Biochemist: The target is a bacterial HEPN domain-containing protein: MTENRKTLIEYRLTQARDSIREADVLNQSGMSRRSVMNRLYYAMFYAVLALLQEKEMGTSKHSGAIALFDREYVKTGVFSKQMSKALHRAFELRQKGDYMEEAEVTSDDVAEIRPATEQFVECAEQLLLGSN

The starting nanobody, numbered sequentially along its chain, is: EVQLVESGGGLVQPGGSLRLSCAASGFTLSDNHMSWVRQAPGKGLEWIGYIGKLGFPSYNPSLKSLVTISRDNSKNTLYLQMNSLRAEDTATYYCATGSGGEYNLNFAYWGQGTTVTVSS

Structure prediction before any mutation:
Amino acid sequence: MTENRKTLIEYRLTQARDSIREADVLNQSGMSRRSVMNRLYYAMFYAVLALLQEKEMGTSKHSGAIALFDREYVKTGVFSKQMSKALHRAFELRQKGDYMEEAEVTSDDVAEIRPATEQFVECAEQLLLGSN
Amino acid sequence: EVQLVESGGGLVQPGGSLRLSCAASGFTLSDNHMSWVRQAPGKGLEWIGYIGKLGFPSYNPSLKSLVTISRDNSKNTLYLQMNSLRAEDTATYYCATGSGGEYNLNFAYWGQGTTVTVSS
């Protein structure tokens, strides 16, 4: 039970790191900023899934998972409000990019979210894996 | 009018630490990406890093272990903390903003720079 949960948490954190690596490759290759932002969002989202797995929580929707994360980790002060804002912003930009009508993901958006994503995943890793 | 004024430079011993400041006026610092760039004597510009609007910094990988970028929004001031300084860190250090980013050093606004000399 605990061993299976630990294994899934580690898998989710690996998915998060892979998503950051994918974002960096896409960005360096000059691919669309929408694709880069999508990978950054998923990096944070997989970290959220790992965090919720630690508490044995889950939901079928992205917005539900983000709401649980805010309640359990942001309102409690474990994650900063700024990290929550970065997650919500990336989620919003993923949605906007899908519709094509409203706005494009800008280079400033990517520059804002990329370092926030790194710290988000790092915070999740420190919390879930410890300093061992 | 936008102004950026760096300070805190000077002579420092190898292995030492130094904190540079960049006082911003004419705009709200936290509404903008703020960058640090340096230029060693006779060399080109080298990007050090930036801090985004939400306060998350990003660094040149070769300098990441040596520097920390932070800000104080109440003082409208950007900081660069440098540790374990070496002779190759001797340079003029600039803060910059506007239109540029981590992959583009063509910033609209630059400070005058502050000079750091690490004696060897």

Structural biologist: Every structure here is predicted, and every binding outcome is inferred from those models rather than measured.

Biochemist: What does the binder swap F56M, in CDR2, do?

Structural biologist: It is predicted to diminish binding sharply. F56 lies against the target's Q82, M83, P115, A116 and Q119, whereas the methionine design cannot be placed reliably. A flexible chain may be a poor substitute for the broad, rigid ring.

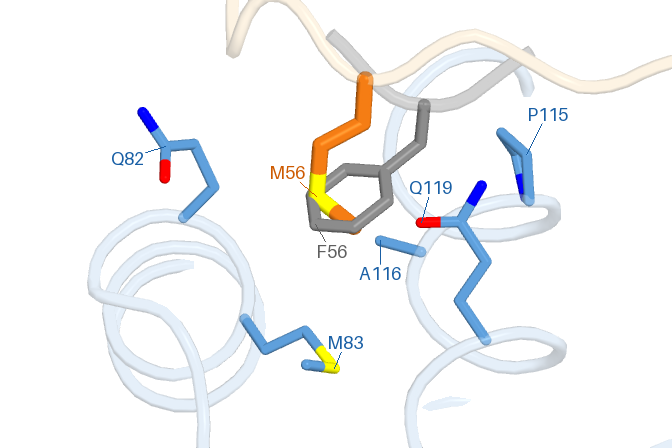
F56M beside target Q82, M83, P115, A116 and Q119, with the old side chain gray, the new one orange and target residues blue. Dashes in these pictures mark polar contacts in a single prediction; some don't hold up in repeat predictions, and the text doesn't count them.

Biochemist: And L54Y, in the same loop?

Structural biologist: Predicted binding is much weaker. L54 nestles against target K85, A86 and E112, and its backbone hydrogen-bonds to E112. With tyrosine, no dependable binding arrangement emerges, perhaps because the larger ring fits poorly there.

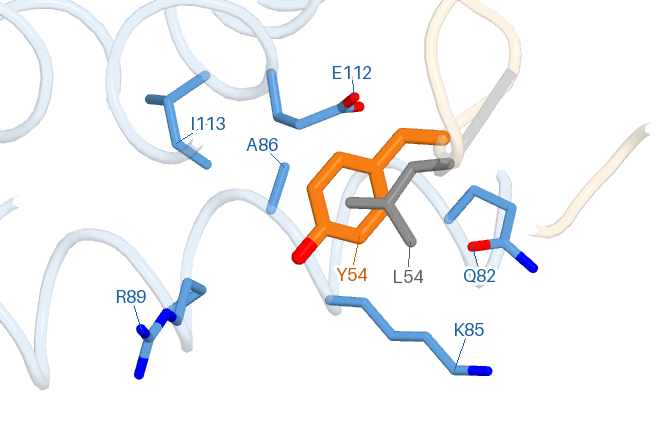
L54Y near target K85, A86, R89 and E112.

Biochemist: How about S58M, further along CDR2?

Structural biologist: It comes out behind in the prediction. Serine touches target P115, and methionine reaches R114 as well. However, binder K53 and L54 lose their backbone hydrogen bonds to target E112, and L54 leaves target K85, suggesting that the longer chain displaces the loop.

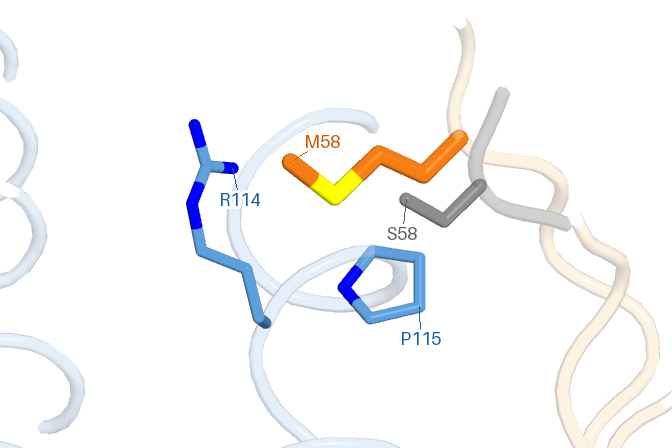
S58M with target R114 and P115.

Biochemist: What does a ring do there, with S58F?

Structural biologist: It is predicted to destabilize the complex greatly. The model is too uncertain to show what replaces serine's contact with target P115, though both swaps here suggest limited room. The starting design remains the running best.

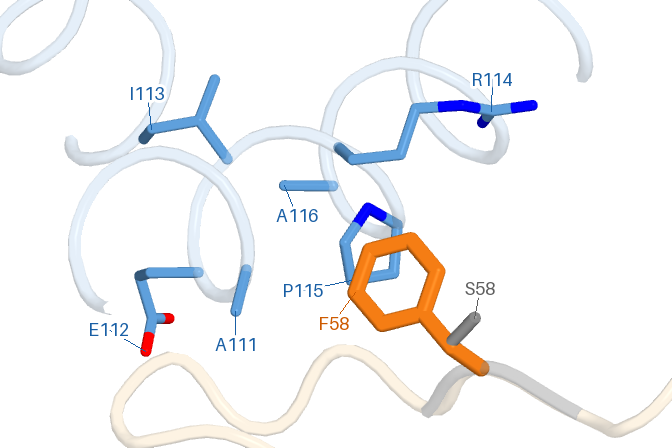
S58F laid onto the earlier design's pose, beside target residues A111 through A116.

Biochemist: What happens with K53T in CDR2?

Structural biologist: Predicted binding is essentially unchanged, so lysine stays. Threonine keeps the backbone hydrogen bond to target E112 and adds one from its side chain, while binder H33 loses its bond to the backbone of target D108. The gain and loss may cancel.

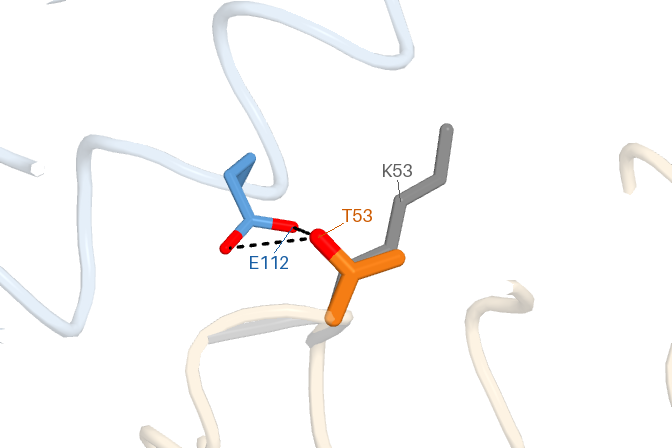
K53T with target E112.

Biochemist: And next door, G52A?

Structural biologist: That swap is predicted to boost binding, and it joins the running best. Glycine only grazes target E112, but alanine's methyl group rests against it, and binder K53 gains a salt bridge with target D108. Alanine plausibly fills a small gap and steadies the loop.

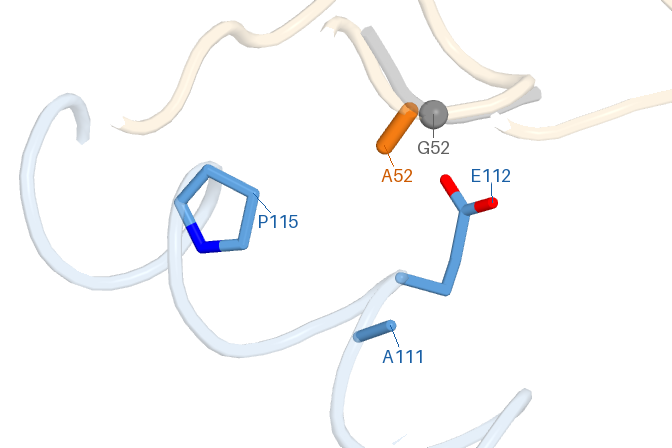
G52A beside target A111, E112 and P115.

Biochemist: With A52 in place, what does L54H do?

Structural biologist: The modelled interaction gets far weaker. Leucine sits against target K85, A86 and E112, while the histidine design has no trustworthy placement. As with tyrosine, a flat ring bearing polar atoms may not suit a spot that accommodates a branched hydrocarbon.

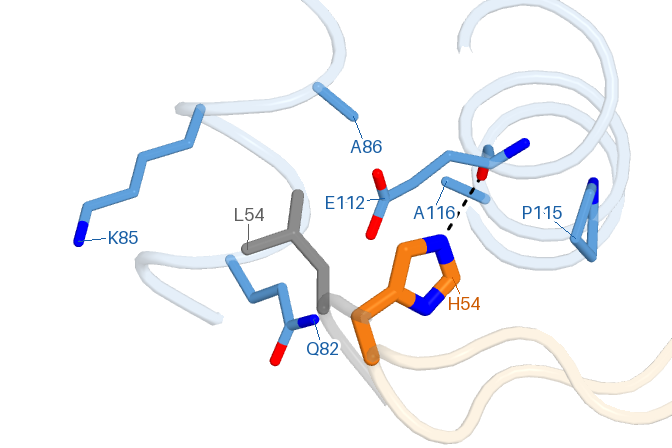
L54H among target Q82, K85, A86 and E112.

Biochemist: What about E102S, in the binder's CDR3?

Structural biologist: It comes out ahead in the prediction and is carried forward alongside A52. Neither glutamate nor serine touches the target consistently, although binder K53 now leans on target E112. Removing a negative charge might ease the approach to the target's acidic D108 and E112, but direct contacts don't explain the gain.

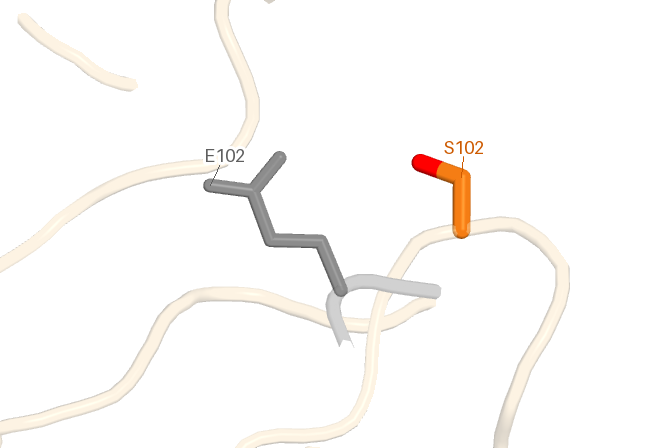
E102S, with the old binder laid onto the new pose and no target residue close enough to draw.

Biochemist: And N106E, also in CDR3?

Structural biologist: The prediction puts it about level with the running best, which keeps asparagine. Neither side chain makes a lasting target contact, so added negative charge seems tolerated at this position.

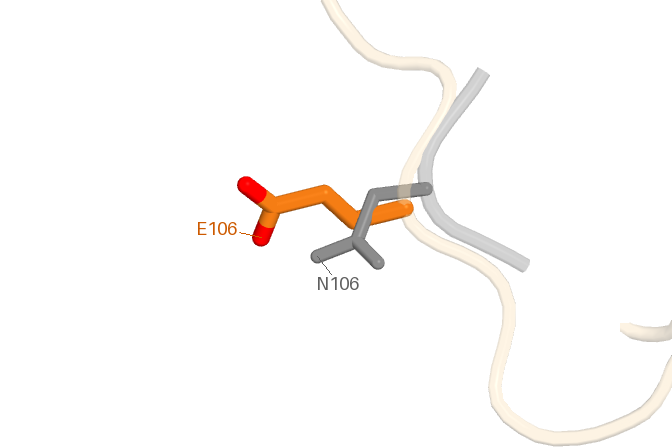
N106E, with no target residue near enough to show.

Biochemist: What if A52G restores the binder's glycine, now that S102 is present?

Structural biologist: Predicted binding is far weaker. Packing against target E112 dwindles to a light touch. Binder K53 picks up a backbone hydrogen bond to E112 but loses its salt bridge with target D108. Binder H33 also loses a hydrogen bond to D108, and binder Y50 parts from target P115. One methyl group appears to organize several neighbors, and A52 stays.

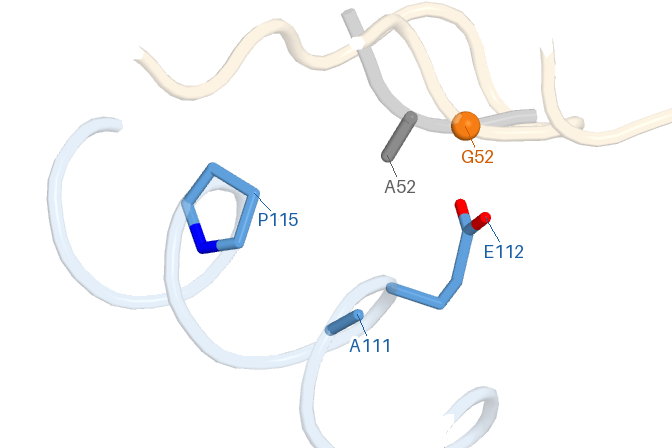
A52G beside target A111, E112 and P115.

Biochemist: How does the binder fare with F56I?

Structural biologist: It falls well behind in the prediction. Isoleucine keeps target P115, A116 and Q119 but misses Q82 and M83. Binder K53 also stops packing against target E112, and binder L54 against target A86. The shorter side chain apparently cannot span both helical stretches as phenylalanine does.

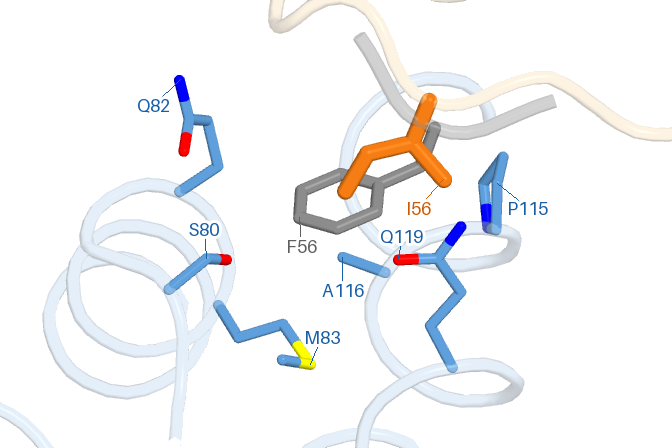
F56I among target Q82, M83, P115, A116 and Q119.

Biochemist: And F56M, this time alongside A52 and S102?

Structural biologist: It is again predicted to diminish binding sharply. Methionine reaches all of phenylalanine's target partners except M83. Binder K53 and L54 lose the same packing as in the isoleucine design, although K53 gains a backbone hydrogen bond to target E112. Reach alone seems insufficient without the ring's shape.

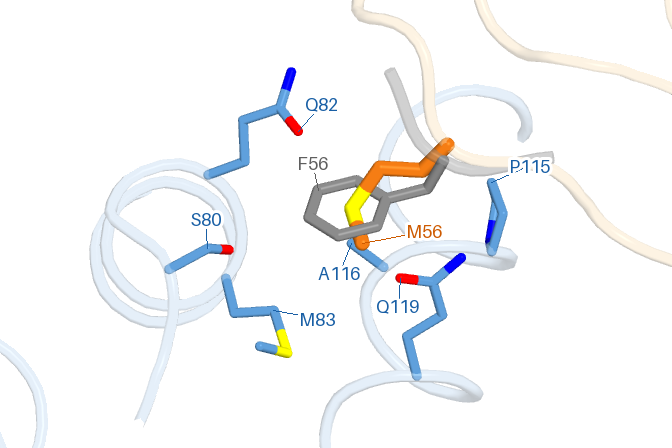
F56M among target S80, Q82, M83, P115, A116 and Q119.

Biochemist: What does the binder swap L54N do?

Structural biologist: The modelled interaction gets weaker. Asparagine retains leucine's contacts with target E112 and adds a hydrogen bond to that residue's backbone, but gives up K85 and A86. Binder H33 loses its bond to the target D108 backbone and its packing against E112, while binder K64 gains a salt bridge with target E118. The new polar contacts apparently don't repay the lost nonpolar packing.

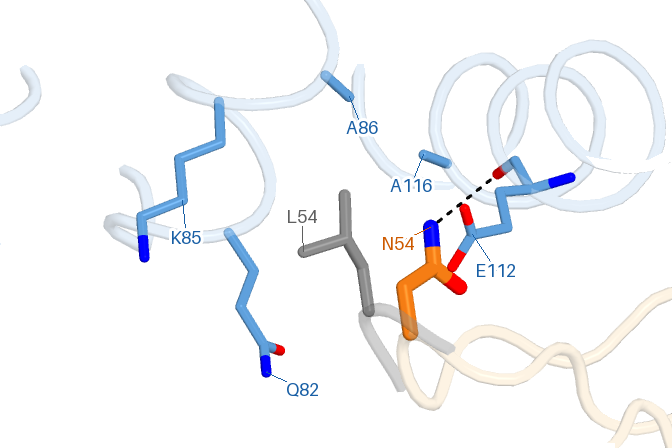
L54N near target K85, A86 and E112.

Biochemist: How about Y50L, at the start of CDR2?

Structural biologist: It is predicted to destabilize the complex. Tyrosine hydrogen-bonds to the backbone of target A111 and covers A111 and P115, whereas leucine merely brushes A111. Target D108 gains packing from binder H33 and a hydrogen bond from binder S99, but loses a hydrogen bond from H33 and its salt bridge with binder K53. H33 also leaves A111. Tyrosine's length and hydroxyl probably help align this patch.

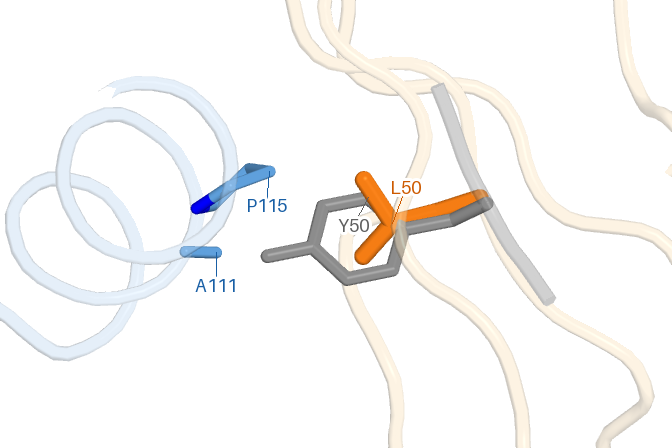
Y50L with target A111 and P115.

Biochemist: And H33S, in CDR1?

Structural biologist: Predicted binding is weaker. Histidine hydrogen-bonds to both the backbone and side chain of target D108 and lies against A111 and E112. Serine, probably too short, holds none of these. Binder K53 also loses its salt bridge with D108, while gaining a backbone hydrogen bond to E112.

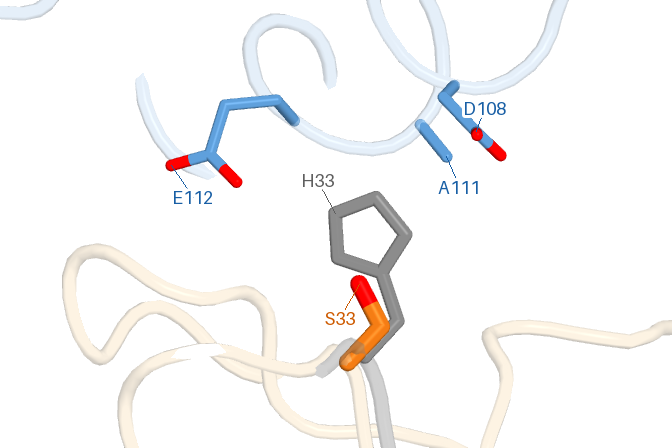
H33S beside target D108, A111 and E112.

Biochemist: What does S102Y do in CDR3?

Structural biologist: It comes out behind in the prediction. Unlike serine, tyrosine engages the target, hydrogen-bonding to A23 and D24 and packing against D24, N27, V36, V110 and R114. Binder Y103 also reaches target Q28. Yet binder K53 and L54 lose their packing against target E112 and A86, respectively, so the new patch may come at the expense of the central one.

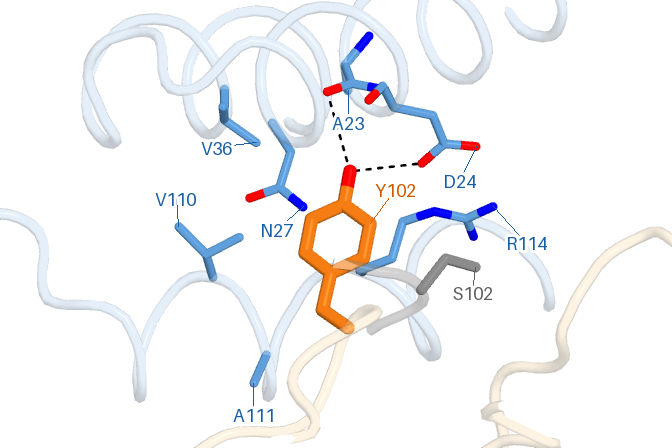
S102Y, with the old binder laid onto the new pose, near target A23, D24, N27, V36, V110 and R114.

Biochemist: Which design is best overall?

Structural biologist: The one carrying G52A and E102S, whose predicted binding is far stronger than the starting design's: EVQLVESGGGLVQPGGSLRLSCAASGFTLSDNHMSWVRQAPGKGLEWIGYIAKLGFPSYNPSLKSLVTISRDNSKNTLYLQMNSLRAEDTATYYCATGSGGSYNLNFAYWGQGTTVTVSS

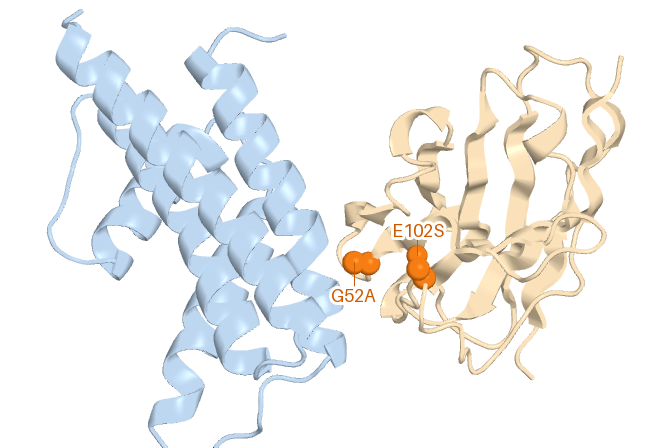
The whole final complex, with the target pale blue, the binder pale orange, and its A52 and S102 side chains as orange spheres.

Biochemist: So what does this target want from a binder?

Structural biologist: The predictions favor a close fit of CDR2, supported by CDR1, across the target's helical stretches Q82 to A86 and D108 to Q119. On the binder, that means a phenyl ring at 56 and a branched, nonpolar leucine at 54 to bridge them. Tyrosine at 50 and histidine at 33 combine packing with hydrogen bonds to target A111 and D108, respectively. Alanine at 52 sets a methyl against target E112, and lysine at 53 pairs with target D108, though threonine does about as well in a design lacking that salt bridge.

At binder position 102, the models prefer a small, neutral serine to glutamate or tyrosine. They disfavor bulk at 58, glycine at 52, polar replacements at 54, and loss of the rings at 33, 50 or 56. Extra contacts at the edge are not predicted to help when the central ones loosen.